Scientist: A proline sits in a helix near the C-terminal end of our target, the transcription antitermination protein NusB from Burkholderiales. We start with a nanobody against that site, numbering each chain sequentially.

Target: MSQKSARRRAREYALQGLYQWLLSQEESGVVNAHIRSTVGFEKADSGHFDLLLSGAINQAETLRELFGPFIDRPVTELSPVEHAILLFATYELVNCAEIPYKVVINEAVEVAKQFGGTDGFKYVNGVLDQVAAQVRPLEFRK

Starting nanobody: DVQLVESGGGLVQPGGSLRLSCAASESLANMLIMAWYRQGPGEQRELVAVIVIGGIPQYADSVKGRFTISRDNAKNMVYLLMSNLRPEDTAVYYCNRLNGTPWGQGTQVTVSS

Modelled complex:
Amino acid sequence: MSQKSARRRAREYALQGLYQWLLSQEESGVVNAHIRSTVGFEKADSGHFDLLLSGAINQAETLRELFGPFIDRPVTELSPVEHAILLFATYELVNCAEIPYKVVINEAVEVAKQFGGTDGFKYVNGVLDQVAAQVRPLEFRK
Amino acid sequence: DVQLVESGGGLVQPGGSLRLSCAASESLANMLIMAWYRQGPGEQRELVAVIVIGGIPQYADSVKGRFTISRDNAKNMVYLLMSNLRPEDTAVYYCNRLNGTPWGQGTQVTVSS
């Protein structure tokens, strides 16, 4: 079996943290501590996890405004999994320029396949492709 | 309609520096993605730098390492710091929201000895 990368694990844990945050509205530090206590967390890129979790929480309103034009329903009607994935992936598109946009989208789709509903990954892919065109215009056209 | 007024252009020698300014008539907090474009003689307007609110700037390959875009939401200003200027940087420079309209008058930058 191929092993899951430490950065992919960080994204999966970021999903779990954002999911919890969306439902509980706890402070990011409390959510961080809960997720870090998970057995197996030591295999994740903890720096990338911290970046995605705190960044997405702190910029959540801006991130929602960035992907909002491309979703087909109000943000409040997104499933918590879809919402969390769109938050961290949009954050990654905006703030992690060293990660190619196709990698950001592919990783978000893989998280959606693992944690989302049957066809949620197609929805996530379609939304993020449009977000990438807007926030990475100089990369997207290449 | 948001009005954007560019300034700070001028004549400069190769290797020189200029700072362009863009004053917005409305709060920049409502303008998620700001950009600088340029249009050289006989050329189409091209995107040179982009800044998403809260994000890291992005640059066209032709200006990476020489240009810096920044925004000051408190002052409703967007800036383009240009260094190590080259003759091919000669253009009218415009700021706008990404894919926004209308365009301002722009500011002329001329790099020549």

Colleague: That is target Pro137, contacted by binder Leu47, Val50 and Leu98. All structures and binding outcomes here come from computation, not measurement.

Scientist: Does changing binder asparagine 99 to aspartate make the association less stable?

Colleague: No, predicted stability is about the same. Asn99, in CDR3, only grazes target Gln134, and aspartate finds no lasting partner, so little seems lost. The parent sequence stays.

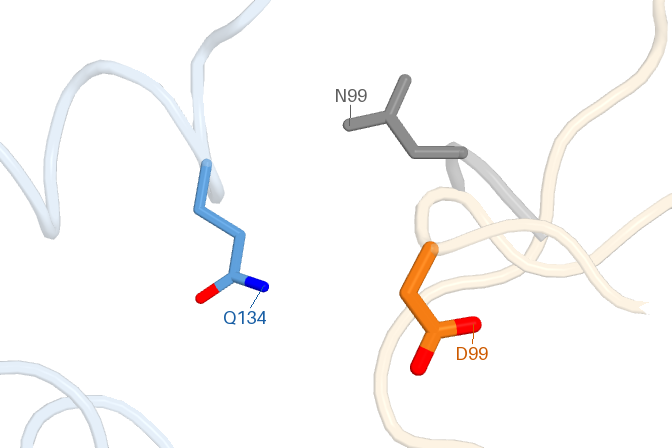
Asparagine 99 to aspartate near Gln134, with the old side chain gray, the new one orange and the target blue. Only one of the repeated predictions is pictured each time, with dashes for its possible hydrogen bonds; a bond that most other predictions lack is treated as absent in the text.

Scientist: Would isoleucine 56 to asparagine, with asparagine 99 to glutamine, be worth keeping?

Colleague: Not especially; predicted binding barely changes. In CDR2, Ile56 rests against target Asn95, whereas asparagine just brushes it and Val94. Gln99 makes no stable contact. Neither is kept.

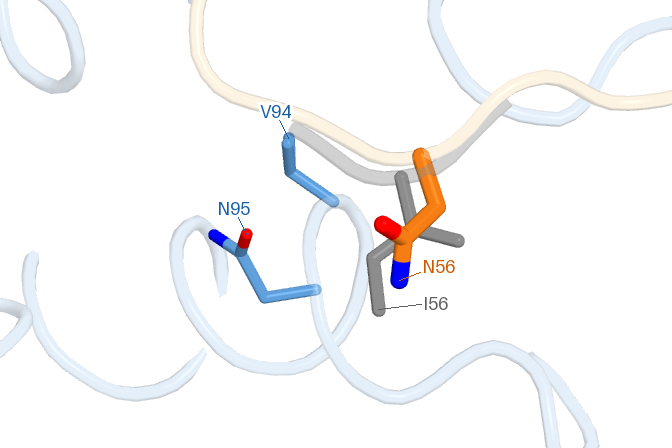
Isoleucine 56 to asparagine beside target Val94 and Asn95.

Scientist: What do valine 52 to isoleucine and isoleucine 56 to alanine do to the complex's strength?

Colleague: Nothing notable in the prediction, so neither carries forward. Ile52, in CDR2, covers the same hydrophobic patch as valine: target Leu66, Val94 and Val135. Ala56 trades packing on target Asn95 for a backbone-to-backbone hydrogen bond with Val94.

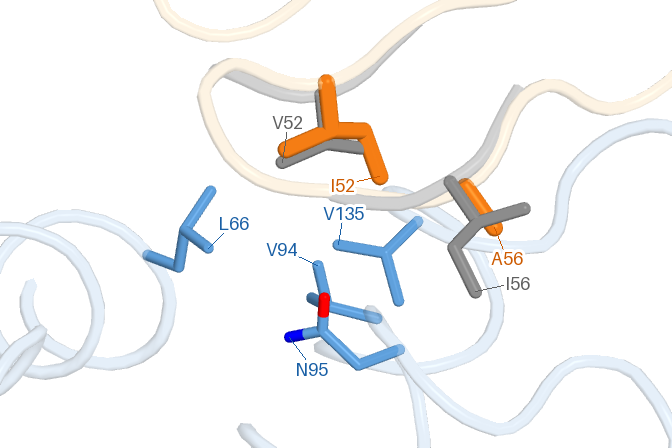
Valine 52 to isoleucine and isoleucine 56 to alanine, with target Leu66, Val94, Asn95 and Val135.

Scientist: Do glutamine 58 to tryptophan and tyrosine 59 to valine weaken or strengthen binding?

Colleague: They greatly weaken predicted binding. In CDR2, Gln58 hydrogen-bonds to the backbone of target Val135 and lies against Arg136, while Tyr59 skims Leu138. The variant cannot be placed reliably. Tryptophan may be too bulky, but either substitution could be responsible.

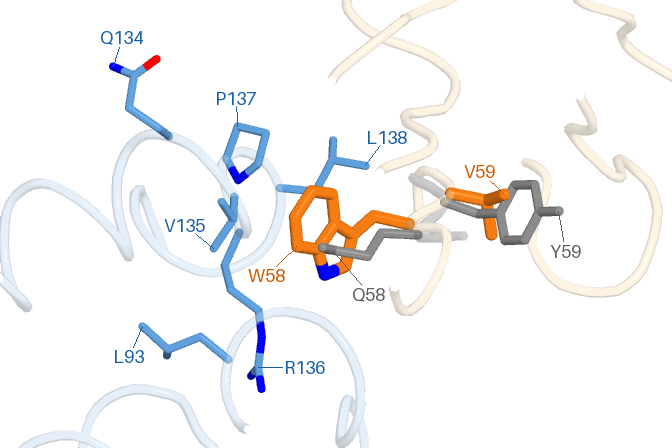
Glutamine 58 to tryptophan and tyrosine 59 to valine, overlaid on the parent's pose near target Val135, Arg136 and Leu138.

Scientist: Do proline 57 to threonine and glutamine 58 to glutamate destabilize the association?

Colleague: Yes, it is predicted to become less stable. Neither residue at 57 holds a target contact. Glu58 hydrogen-bonds to the backbone of target Leu138 and Glu139, though near Glu139's like charge. Binder Ile56 gains packing on target Val94 and Ala97, while binder Val52 loses target Leu66. The pair is dropped.

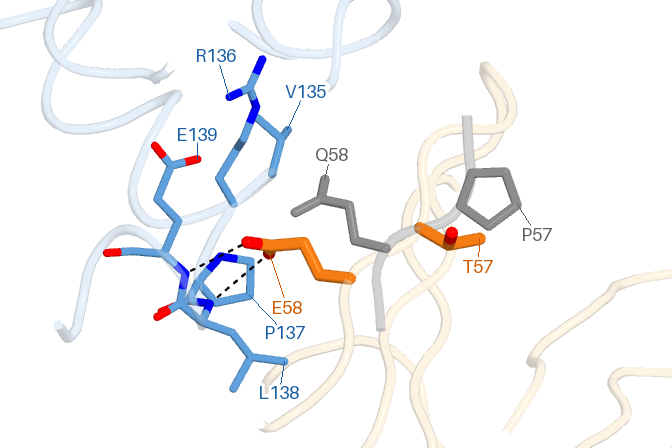
Glutamine 58 to glutamate and proline 57 to threonine, with target Val135 through Glu139.

Scientist: Would glutamine 58 to glutamate be worth keeping alone?

Colleague: Yes, predicted binding improves, and this becomes the parent sequence. Glu58 gives up the bond to target Val135, packs against Arg136 and Leu138, and again bonds to the backbone of Leu138 and Glu139. Carboxylates accept hydrogen bonds well from backbone amides, which plausibly outweighs the repulsion. The previous decline therefore points to Thr57; perhaps proline holds the loop in shape.

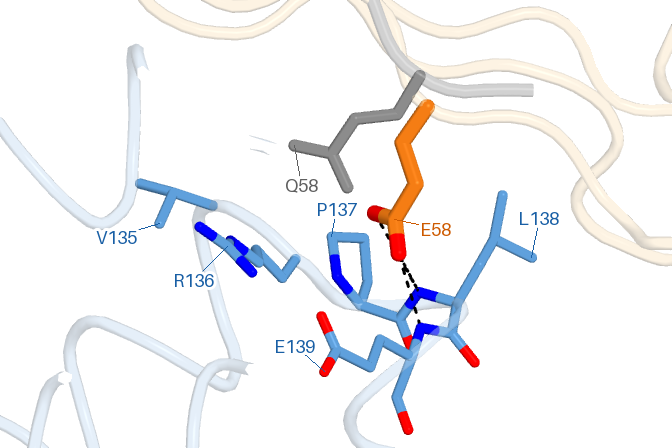
Glutamine 58 to glutamate, with target Arg136, Leu138 and Glu139.

Scientist: What do isoleucine 56 to serine and asparagine 99 to aspartate do to the complex?

Colleague: They strengthen it in the model, and both join the parent sequence. Ser56 loses packing on target Asn95 but retains the backbone bond that Ile56 now makes with Val94. Asp99 forms a salt bridge with target Arg141, absent when it was tried before Glu58. That bridge may help, though the substitutions aren't separated here.

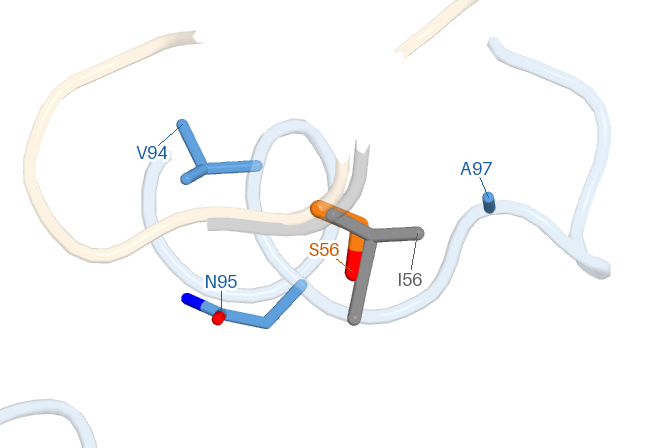
Isoleucine 56 to serine near target Val94, Asn95 and Ala97.

Scientist: Do leucine 32 to glycine and isoleucine 33 to valine weaken or strengthen binding?

Colleague: They weaken it sharply in the prediction, leaving no trustworthy pose. In CDR1, Leu32 lies against target Glu65 and Leu66, and Ile33 against Leu66 and Gln134. Shrinking both probably removes hydrophobic cover from Leu66.

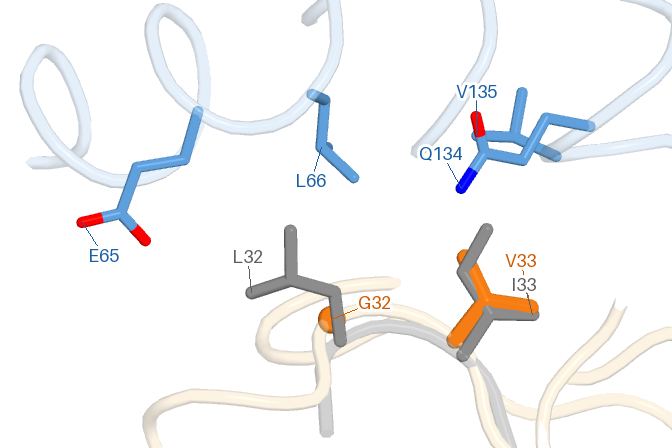
Isoleucine 33 to valine and leucine 32 to glycine, with target Glu65, Leu66 and Gln134.

Scientist: Do leucine 32 to phenylalanine and serine 56 to alanine make the association less stable?

Colleague: Yes, much less stable, as modelled. The contacts don't explain it: Phe32 still meets target Glu65 and Leu66, and Ala56 keeps the bond to Val94. Alanine was tolerated in an earlier pair, so I suspect the ring fits poorly.

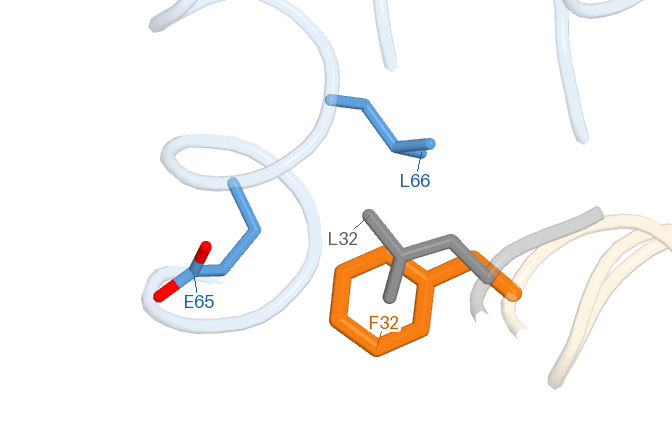
Leucine 32 to phenylalanine beside target Glu65 and Leu66.

Scientist: Is alanine 29 to serine worth adopting?

Colleague: Not especially; expected binding hardly moves. Neither residue at this CDR1 position engages the target consistently, so the parent sequence stands.

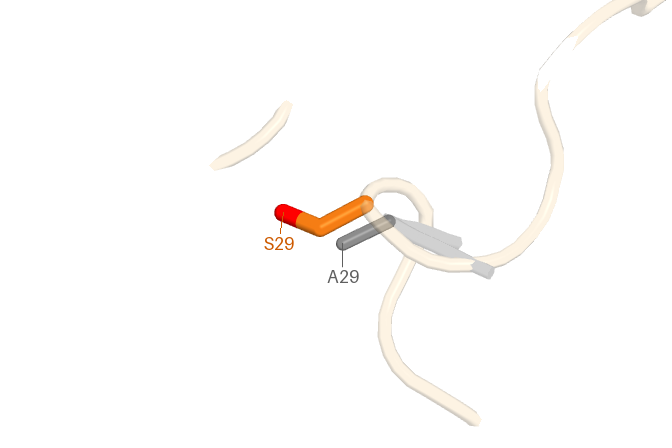
Alanine 29 to serine, with no target residue close enough to draw.

Scientist: How do serine 56 to isoleucine and leucine 98 to proline affect the complex's strength?

Colleague: They are predicted to weaken it. Ile56 regains packing on target Asn95. But Leu98, in CDR3, packs against target Gln134 and Pro137, whereas proline only grazes Gln134, and binder Asp99 loses its bridge to Arg141. Proline may distort the loop, though it isn't tested alone.

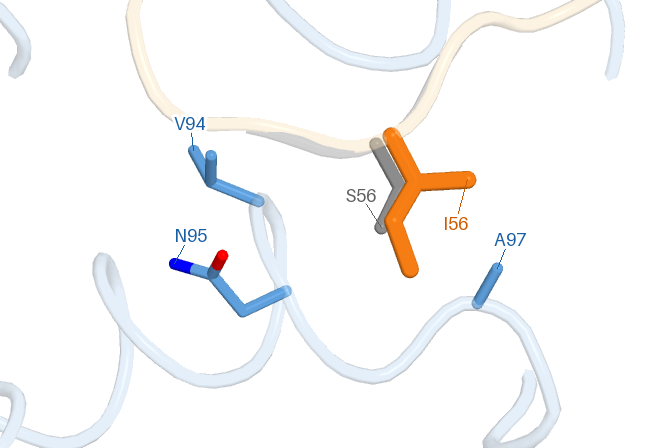
Serine 56 to isoleucine near target Val94, Asn95 and Ala97.

Scientist: Do leucine 32 to histidine and isoleucine 33 to arginine weaken or strengthen binding?

Colleague: They weaken computed binding severely. His32 hydrogen-bonds to target Glu65 and Arg33 to Gln134, but both abandon Leu66. Binder Ser56 picks up target Asn95, while binder Leu98 loses Gln134. Polar bonds apparently cannot replace that hydrophobic packing.

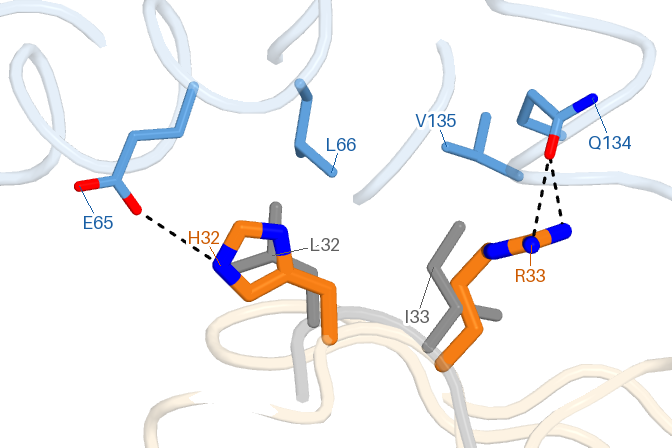
Isoleucine 33 to arginine and leucine 32 to histidine, with target Glu65, Leu66 and Gln134.

Scientist: Does valine 52 to threonine destabilize the association?

Colleague: Yes, predicted stability falls steeply, and no dependable pose emerges. Threonine has nearly valine's shape but would put a hydroxyl against target Leu66, Val94 and Val135. Since isoleucine was tolerated, polarity is the likely problem.

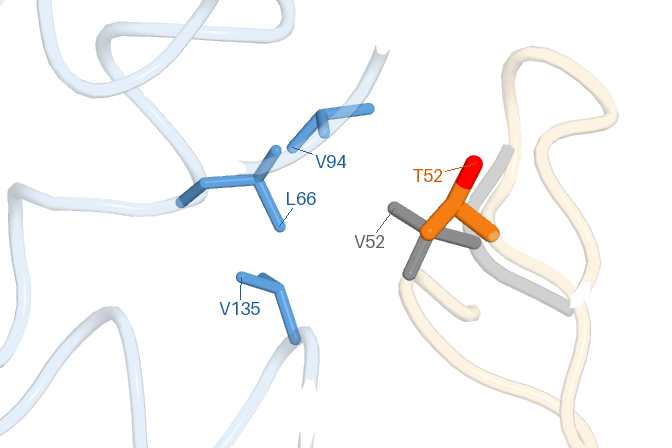
Valine 52 to threonine, overlaid on the parent's pose beside target Leu66, Val94 and Val135.

Scientist: Would glycine 55 to histidine and glutamate 58 to tyrosine be worth keeping?

Colleague: No, predicted binding declines drastically, with no reliable placement. Gly55, in CDR2, skims target Val94 and Asn95, where a ring may not fit. Tyrosine removes the carboxylate that bonds to the target backbone. Either could be the cause.

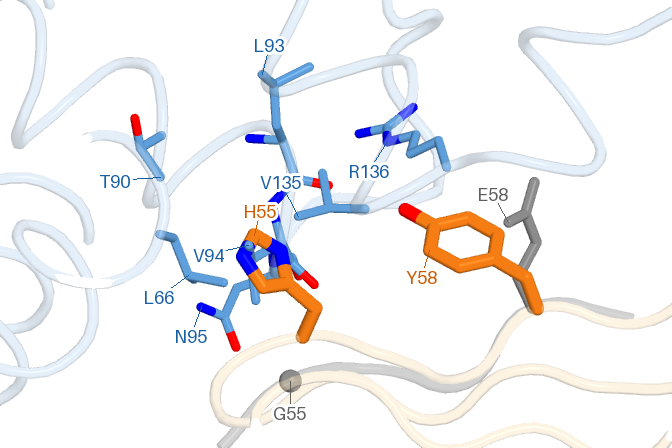
Glutamate 58 to tyrosine and glycine 55 to histidine, overlaid on the parent's pose near target Val94, Asn95, Val135 and Arg136.

Scientist: What do serine 56 to valine and tyrosine 59 to leucine do to the complex?

Colleague: They strengthen it in the prediction, and both enter the parent sequence. Val56 keeps the bond to target Val94 and adds packing on Asn95. Leu59, like tyrosine, just brushes target Leu138, but binder Ala60 now settles against that leucine. The added packing may explain the gain, with the credit unresolved.

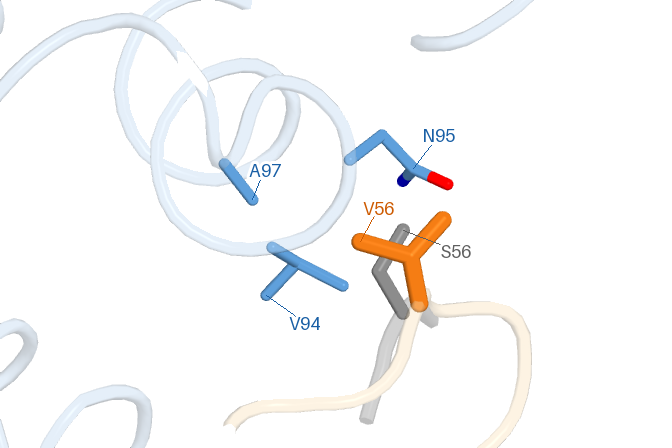
Serine 56 to valine near target Val94, Asn95 and Ala97.

Scientist: Do leucine 32 to tyrosine and glycine 55 to tyrosine weaken or strengthen binding?

Colleague: They weaken modelled binding greatly, and the pose becomes uncertain. Large rings replace the leucine against target Glu65 and Leu66 and the glycine beside Val94 and Asn95. Crowding at either place is plausible, and both are discarded.

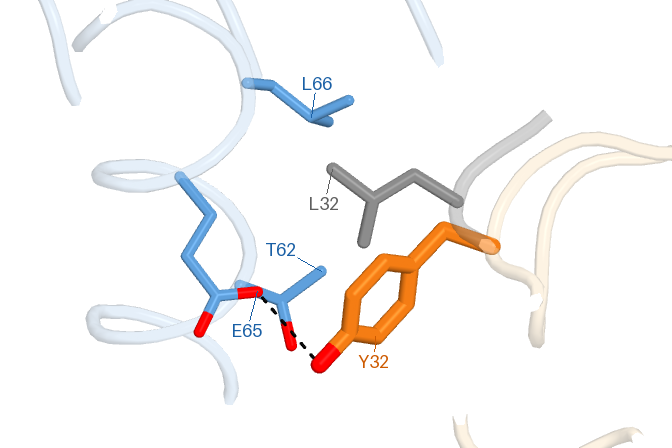
Leucine 32 to tyrosine near target Thr62, Glu65 and Leu66.

Scientist: Which design is best overall?

Colleague: The one carrying Val56, Glu58, Leu59 and Asp99. It is predicted to bind far better than the start, with a confidently modelled interface.

Final nanobody: DVQLVESGGGLVQPGGSLRLSCAASESLANMLIMAWYRQGPGEQRELVAVIVIGGVPELADSVKGRFTISRDNAKNMVYLLMSNLRPEDTAVYYCNRLDGTPWGQGTQVTVSS

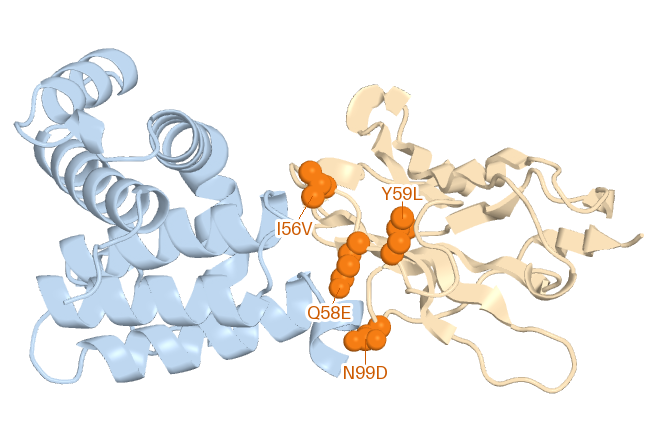
The final complex, with the target pale blue, the binder pale orange and side chains differing from the start as orange spheres.

Scientist: So what does this target want from a binder?

Colleague: The predictions favor an aliphatic core: binder Leu32, Ile33 and Val52 around target Leu66, and binder Leu47, Val50 and Leu98 around target Pro137. Binder Gly54 bonds through its backbone to target Gln59. Position 56 accepts varied side chains, probably because its backbone makes the bond to target Val94.

Acidic residues suit the target's C-terminal end. Glu58, the only gain isolated, engages its backbone, while binder Asp99 and framework Asp61 pair with target Arg141 and Lys142.

The predictions argue against a polar residue at binder position 52 and against replacing Pro57 with threonine. On evidence from paired substitutions only, they also disfavor shrinking or adding polarity at 32 and 33, aromatic rings at 32, 55 or 58, and proline at 98.